Side-Chain Swaps on a Nanobody Against an NTF2-Family Protein

The target is a nuclear transport factor 2 family protein from Nocardioides. The binder is a nanobody, a single antibody domain that usually grips its target with three loops, CDR1, CDR2 and CDR3. Every structure and every outcome below comes from a structure prediction model; nothing here has been measured in an assay.

Target sequence: MSQIPVSQNPKDVVDELLAAVHADDQPRIEQVFHPELAIHEPENLPYPGTYRGVAGFHAIKAKIGELAELGIEDWDAVQAGDRVLVTMTGVFTSKRSGRTVRMPMVELYSVRDGRISEIDVFYKDTAKMSVLLAELS
Starting design: EVQLVESGGGLVQAGESLRLSCAASGSIADALLAGWYRQPPGKQREGVAAILNGRIIVYAESVKGRFAISKANAKNTVYLQMNSLRPEDTAVYYCKVILDGGVYWGQGTQVTVSS

Backbone model:
Amino acid sequence: MSQIPVSQNPKDVVDELLAAVHADDQPRIEQVFHPELAIHEPENLPYPGTYRGVAGFHAIKAKIGELAELGIEDWDAVQAGDRVLVTMTGVFTSKRSGRTVRMPMVELYSVRDGRISEIDVFYKDTAKMSVLLAELS
Amino acid sequence: EVQLVESGGGLVQAGESLRLSCAASGSIADALLAGWYRQPPGKQREGVAAILNGRIIVYAESVKGRFAISKANAKNTVYLQMNSLRPEDTAVYYCKVILDGGVYWGQGTQVTVSS
Repeated sequence: MSQIPVSQNPKDVVDELLAAVHADDQPRIEQVFHPELAIHEPENLPYPGTYRGVAGFHAIKAKIGELAELGIEDWDAVQAGDRVLVTMTGVFTSKRSGRTVRMPMVELYSVRDGRISEIDVFYKDTAKMSVLLAELS
Repeated sequence: EVQLVESGGGLVQAGESLRLSCAASGSIADALLAGWYRQPPGKQREGVAAILNGRIIVYAESVKGRFAISKANAKNTVYLQMNSLRPEDTAVYYCKVILDGGVYWGQGTQVTVSS
């Protein structure tokens, strides 16, 4: 599996993921993931626990996508050693109720061998998210 | 609305210490993130240290072992203890806090380290 050319700077790798996701470019998305990728979601959401590898990434996207439309605002990524600290506002619109919540979020990325090996996902208020995602119109 | 005011910056010699304080006008006990960022002259802003969910601490590799972040909830204050300062630590240091209301930044405090 090829490395990302020229740079193994963790921020550059995370920036590439975000660009690839924005372009909906699956090959580019998969190229930035370490084979041992682990994505950790909060336990008190409808999609809790750890999602592994490319398959795990697709599984979490599908689970969230069944419940909400997701937008991203105020995105900011800064490097902290081998980690990248991403802060954003997740804009979730419930498919069941049509209500929208703007949720402050943090994602902590770990980069190993020039590829993303771990994503820790934090929501400011998982109880509010659980209410949004469970309510009916 | 929460205001953040940094203090404790200044001019020091290499090897000396400084302690930065970030006083919040409201509670930060339940902050998703409380952290310190810096912008060196002519460079992009970078993360220095952050506390996530009041328990997970992240440091930039270049400051590990020299800097220590802490949060005093009773005082609504975030601290950055900076030991063994180097000229490369010269930057404007910014406090950042994430609360229910969103993302809040301080105005910044200058730290200058002379060789």

Residues are numbered sequentially along each chain, not by an antibody scheme. In the starting model, the nanobody sits on a strand-rich face of the target. Its CDR1 and CDR2 residues L32, L33, L52, I56 and V58 cover a greasy patch that includes the target's L85, V106, L108 and F122. Around this patch lie charged contacts: the binder's R45 and K96 pair with the target's D76, while D100 pairs with the target's K124 but also sits near its D125, a like charge. The backbone of D30 hydrogen-bonds to K124. Each candidate below changes one or two residues in the best design so far.

Could I trouble you to assess whether G102L, a swap in CDR3, turns this binder into a better or a worse binder?
Result: A much worse binder, by prediction. The best design so far stays the starting one. G102 makes only light contact with the target's P104. With leucine there, the model finds no placement it trusts, so no new contacts can be read. A likely reason is size: glycine has no side chain, and leucine's bulk may not fit.

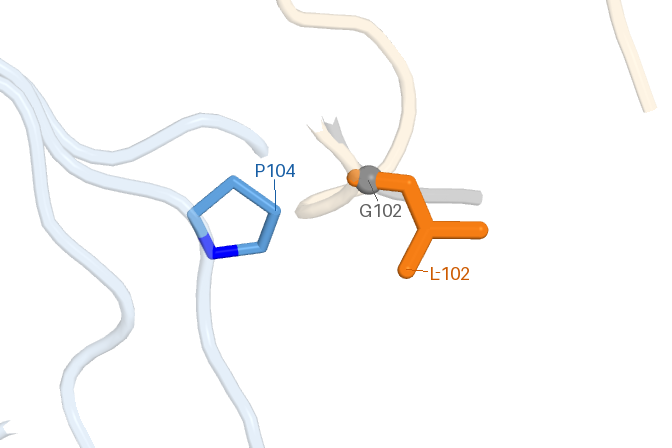
G102L laid onto the earlier design's pose, with the old side chain in gray, the new one in orange and the target's P104 in blue. Throughout, dashed lines are the polar contacts of just the one model drawn; a bond that most other predictions lack is treated as absent in the text.

Is binding to the target preserved, improved, or reduced following A34V/I57L, one swap in CDR1 and one in CDR2?
Result: Improved, the model predicts, so both swaps are carried forward. The contacts don't show why. Position 34 has no steady target contact before or after, I57 gives up a slight touch on the target's R83, and the binder's L52 no longer packs on L85. The two swaps arrive together, so neither can claim the gain.

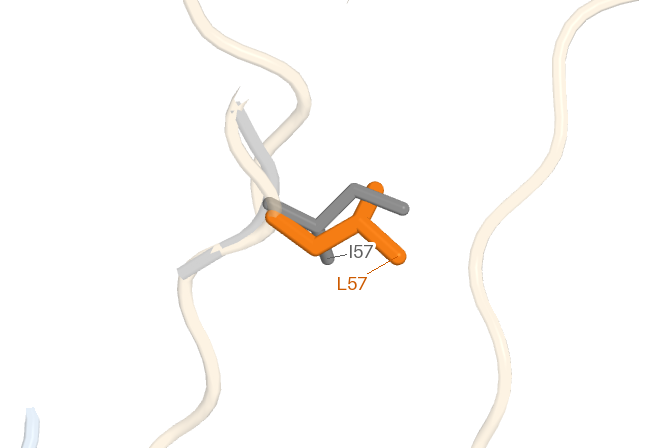
The I57L swap, with no target residue close enough to be drawn.

Pick the right word for the D30N/N53L variant's predicted binding, with swaps in CDR1 and CDR2: stronger or weaker?
Result: Much weaker, so the best design so far is unchanged. Before the swaps, D30's backbone hydrogen-bonds to K124 and N53 packs on F122. Afterwards the predicted pose is too uncertain to say what either new residue touches. Leucine should suit a greasy neighbor like F122, so the contacts offer no clear reason, and the two swaps can't be separated.

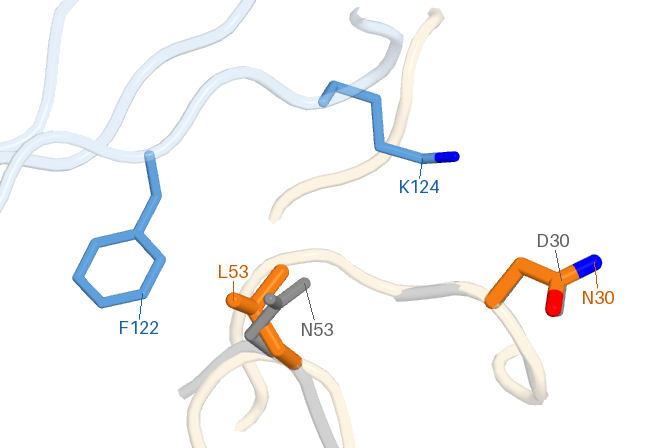
N53L and D30N laid onto the earlier design's pose, with the target's F122 and K124.

Could I trouble you to assess whether N53W/D100I, pairing a CDR2 swap with one in CDR3, makes a better or a worse binder?
Result: A far worse one, according to the model, and it is set aside. N53 had packed on F122, and D100 on K124. The new pose can't be trusted. One plausible factor is that isoleucine removes the negative charge facing the positive K124, but the bulky tryptophan changes at the same time and may share the blame.

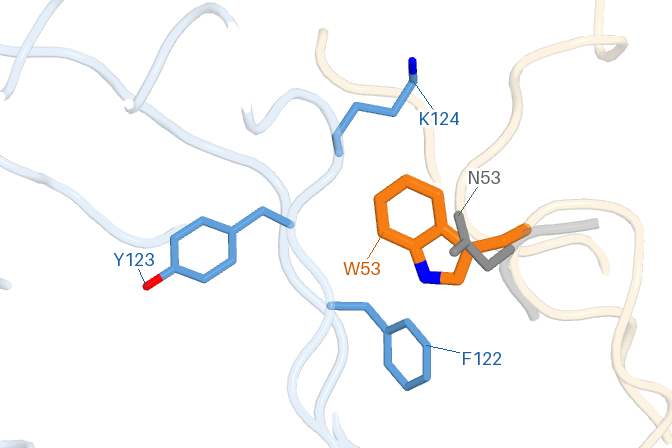
N53W laid onto the earlier design's pose, with the target's F122, Y123 and K124.

Is binding to the target preserved, improved, or reduced following D100R, a single CDR3 swap?
Result: Reduced, and heavily, in the prediction; the best design so far stands. D100 packs on K124 and lies near D125. Arginine reverses the charge, and the model no longer settles on a reliable pose. The likely trouble is repulsion between arginine and K124, which the nearby D125 apparently doesn't make up for.

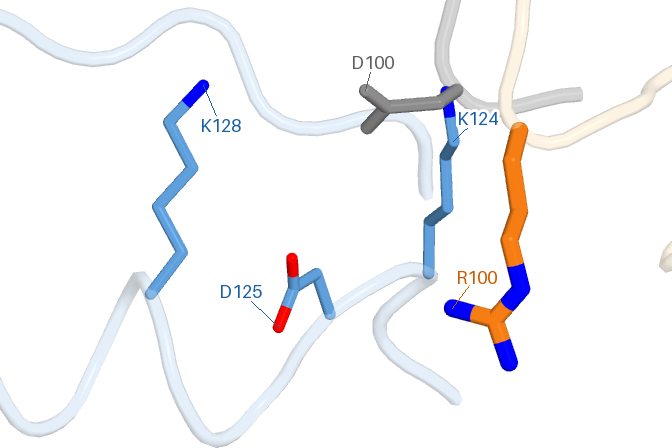
The D100R swap, with the target's K124, D125 and K128.

Pick the right word for the R55G/G102D variant's predicted binding, with swaps in CDR2 and CDR3: stronger or weaker?
Result: Weaker by a wide margin, so neither swap is kept. Both original residues touch the target only lightly, R55 at F122 and G102 at P104. The variant has no dependable pose. Such slight contacts can't account for so large a predicted loss, and the pair doesn't reveal which swap matters more.

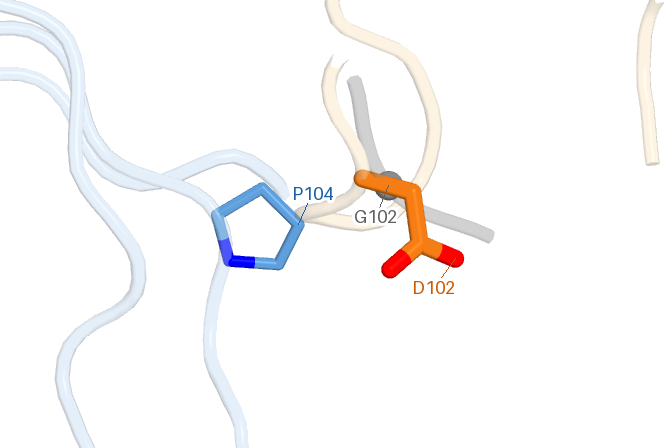
G102D laid onto the earlier design's pose, with the target's P104.

Could I trouble you to assess whether D30E/I56Y, in CDR1 and CDR2, turns this binder into a better or a worse binder?
Result: A much worse binder, as modelled, and the best design so far holds its place. D30 offers a backbone hydrogen bond to K124, and I56 packs on F122. Neither contact can be followed into the variant, whose pose is unreliable. Tyrosine is larger than isoleucine and may crowd this spot, though the swap at D30 clouds the picture.

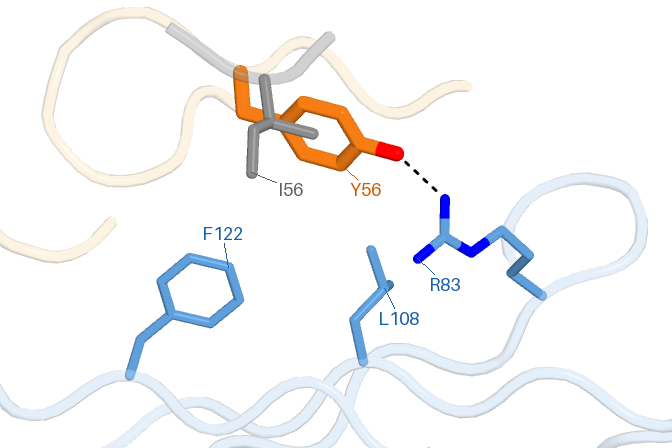
The I56Y swap, with the target's R83, L108 and F122.

Is binding to the target preserved, improved, or reduced following L99T, a CDR3 swap?
Result: Reduced, by a large predicted margin; L99 stays. Leucine and threonine alike touch P104 and K124 only lightly. The one other recorded change is that D100 is no longer close to D125, which ought to ease repulsion rather than cause harm. The contacts leave this drop unexplained.

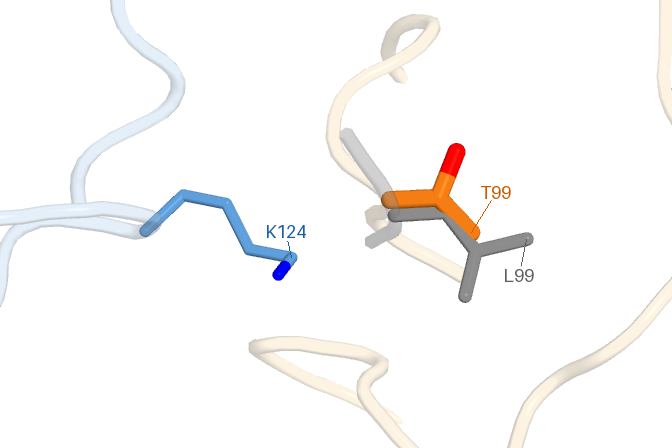
The L99T swap, with the target's K124.

Pick the right word for the V58Y variant's predicted binding, a CDR2 swap: stronger or weaker?
Result: Much stronger, and V58Y joins the best design so far. V58 had packed on L108; Y58 packs on A80 instead, and its neighbor L57 now packs on L85 and L108. Some contacts go: L32 with Y123, L33 with V106, and N53's firm packing on F122. Tyrosine's larger aromatic side chain probably covers more of the surface around A80, outweighing those losses.

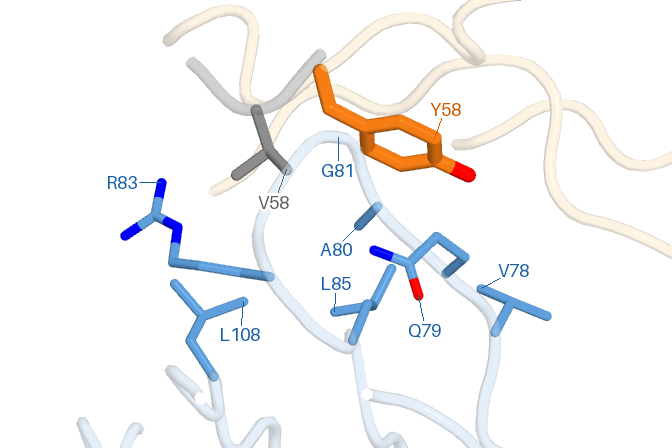
The V58Y swap, with the target's V78, Q79, A80, G81, R83, L85 and L108.

Could I trouble you to assess whether D30E/Y58H, a CDR1 swap with a CDR2 swap, makes a better or a worse binder?
Result: A far worse binder, the model predicts, so Y58 and D30 remain. E30 keeps the backbone hydrogen bond to K124. H58, however, only grazes A80 and G81, and L57 loses its packing on L85 and L108. Histidine is smaller and more polar than tyrosine, which may weaken the cover here, though the two swaps aren't tested apart.

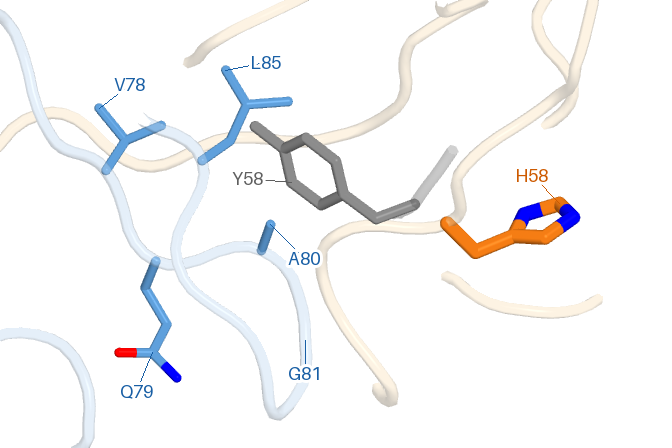
The Y58H swap, with the target's V78, Q79, A80, G81 and L85.

Is binding to the target preserved, improved, or reduced following Y58S, made alone in CDR2?
Result: Reduced, again severely by prediction, and the best design so far keeps its tyrosine. S58 touches A80 only lightly, and L57 no longer packs on L108. A new backbone-to-backbone hydrogen bond between the binder's G47 and the target's Q79 doesn't compensate. Serine is probably too small to replace tyrosine's packing.

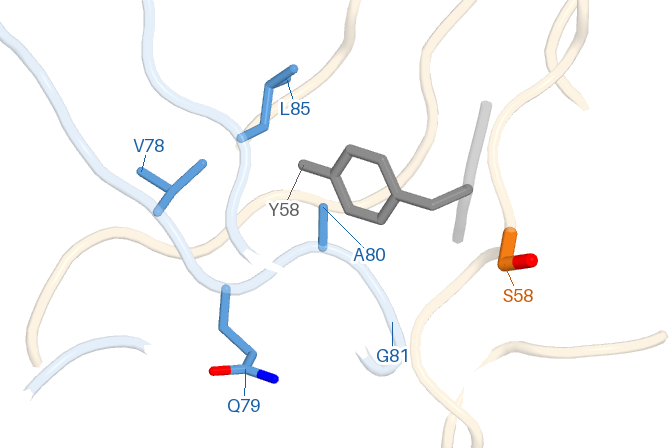
The Y58S swap, with the target's V78, Q79, A80, G81 and L85.

Pick the right word for the D30L/I98A variant's predicted binding, with swaps in CDR1 and CDR3: stronger or weaker?
Result: Neither; the two are expected to be about equal, and the best design so far is kept. L30 retains the backbone hydrogen bond to K124. The smaller A98 loses firm packing on T87 and P104, and D100 loses its packing on K124. Meanwhile L32 packs on Y123 and L33 on V106. These gains and losses may roughly cancel.

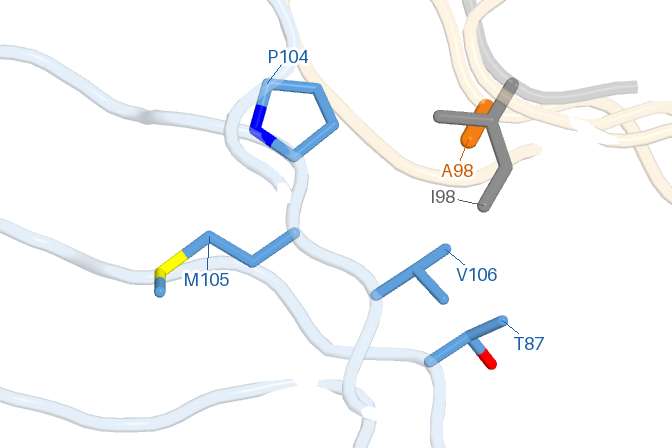
The I98A swap, with the target's T87, P104, M105 and V106.

Could I trouble you to assess whether L32Q/K96V, in CDR1 and CDR3, turns this binder into a better or a worse binder?
Result: A much worse binder in the model's estimate, and both swaps are dropped. L32 packs on M105, V106 and K124. K96 forms a salt bridge with D76, hydrogen-bonds to T87 and packs on it. The variant yields no trustworthy pose. Perhaps a polar residue suits the greasy patch poorly and an uncharged one can't pair with D76, but the swaps come as a pair.

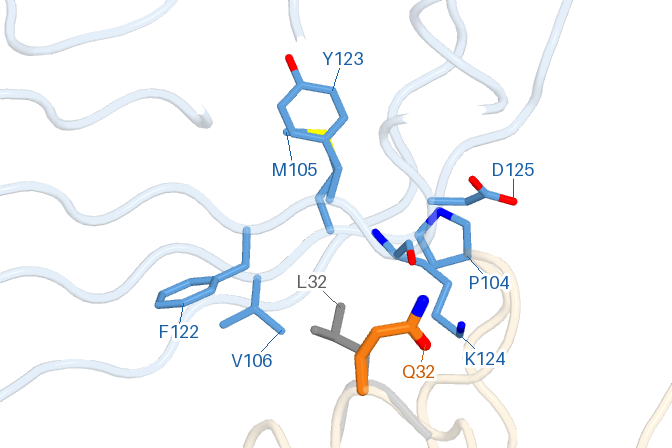
L32Q laid onto the earlier design's pose, with the target's P104, M105, V106, F122, Y123, K124 and D125.

Is binding to the target preserved, improved, or reduced following K96H, a lone CDR3 swap?
Result: Reduced, plainly though not drastically, in the prediction, so K96 stays. H96 still packs on T87, but the salt bridge with D76 and the hydrogen bond to T87 are gone. Histidine is mostly uncharged at neutral pH, so it is probably a poorer partner for the negative D76.

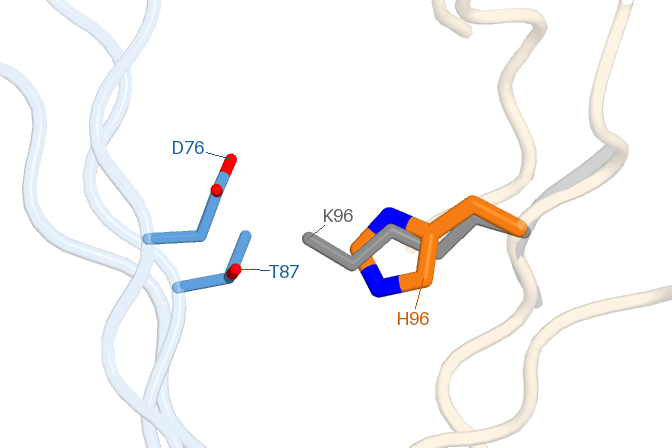
The K96H swap, with the target's D76 and T87.

Pick the right word for the A50E variant's predicted binding, a CDR2 swap: stronger or weaker?
Result: Much weaker, and alanine is retained. A50 lightly touches L85. With glutamate, the model can't commit to a pose. A larger, charged side chain next to a greasy leucine is a likely source of trouble.

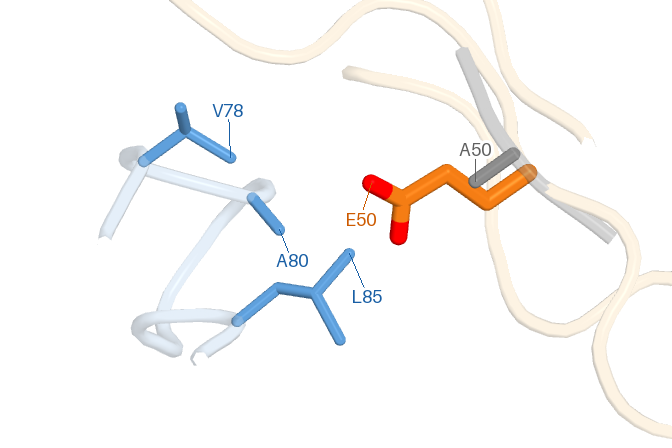
The A50E swap, with the target's V78, A80 and L85.

Could I trouble you to assess whether L57A/Y58H, two adjacent CDR2 swaps, makes a better or a worse binder?
Result: A far worse binder, by prediction; the best design so far is untouched. L57 packs on L85 and L108, and Y58 on A80. No confident arrangement replaces them. Both new side chains are smaller, so lost greasy cover is a reasonable guess, but the share of each swap is unknown.

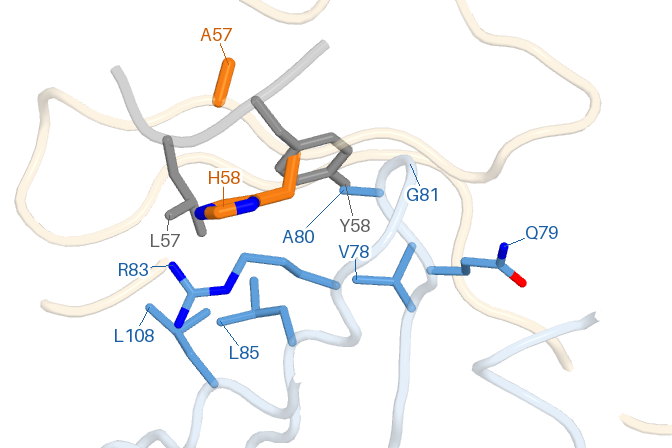
Y58H and L57A, with the target's V78, Q79, A80, G81, R83, L85 and L108.

Is binding to the target preserved, improved, or reduced following N53S/L99D, in CDR2 and CDR3?
Result: Reduced, with a large predicted drop, so neither swap is adopted. N53 had only a slight touch on F122, which S53 loses. D99 keeps L99's light contacts with P104 and K124, and L33 even gains packing on V106. These small changes don't explain the result, nor do they single out one swap.

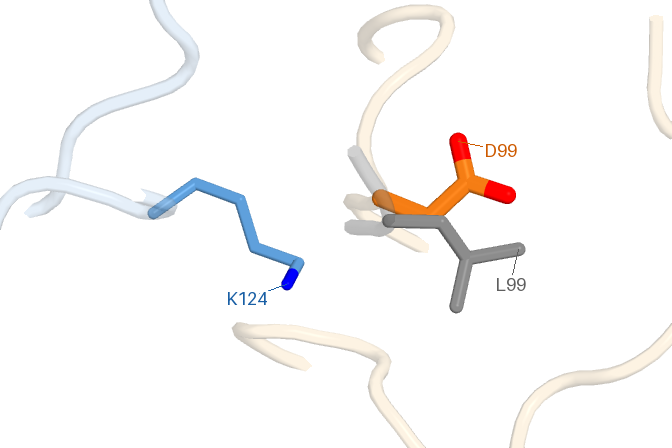
The L99D swap, with the target's K124.

Pick the right word for the L57D/Y59Q variant's predicted binding, another neighboring pair in CDR2: stronger or weaker?
Result: Much weaker, and the best design so far remains in place. D57 has no steady contact, so the packing on L85 and L108 disappears. Q59 lightly touches A80 and G81, where Y59 had touched G81 alone. A charged aspartate is probably a poor match for two leucines, though Y59Q may also contribute.

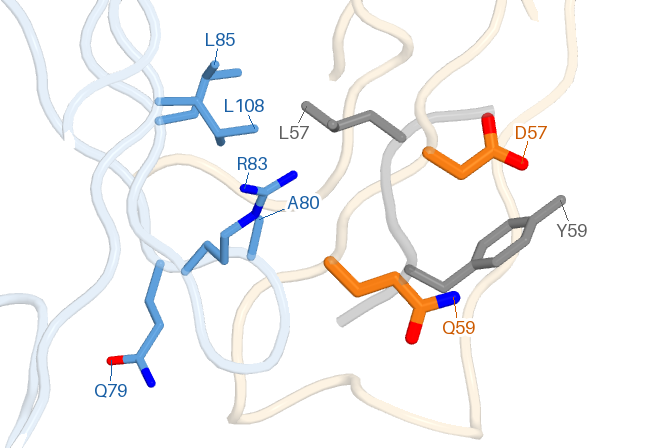
L57D and Y59Q, with the target's Q79, A80, R83, L85 and L108.

The overall best is therefore the design carrying A34V, I57L and V58Y, predicted to bind far better than the start.

Final design: EVQLVESGGGLVQAGESLRLSCAASGSIADALLVGWYRQPPGKQREGVAAILNGRILYYAESVKGRFAISKANAKNTVYLQMNSLRPEDTAVYYCKVILDGGVYWGQGTQVTVSS

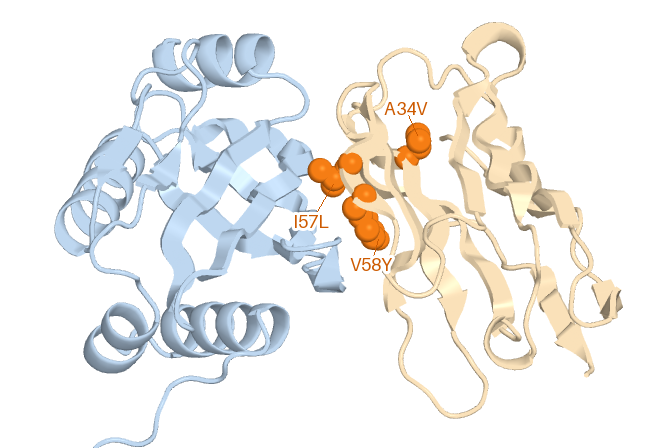
The whole final complex, with the target in pale blue, the binder in pale orange and the side chains that differ from the start as orange spheres.

So what does this target seem to want from a binder? The predictions favor a greasy CDR1 and CDR2 surface with charged contacts beside it. Position 58 carries the clearest lesson: a large aromatic tyrosine over A80 does far better than valine or serine, and histidine also fails, though only in company. Leucine at 57 fits beside L85 and L108; alanine and aspartate there both go with large losses, again alongside other swaps. Leucine at 32 covers M105 and V106, and its one polar replacement fails as part of a pair.

At the edge, the predictions favor a positive lysine at 96, facing D76 and T87, and a negative aspartate at 100, facing K124. Reversing the charge at 100 is costly. Small residues look safest at 50 and 102, where glutamate and leucine, respectively, do badly alone. Leucine at 99 is also worth keeping, though its contacts don't say why.

Position 30 seems to matter mainly through its backbone, since its hydrogen bond to K124 survives both glutamate and leucine. Leucine there, paired with alanine at 98, leaves predicted binding about level, so these two positions may have some freedom. The swaps at 53 and 56 were never tried alone, so their lessons stay open.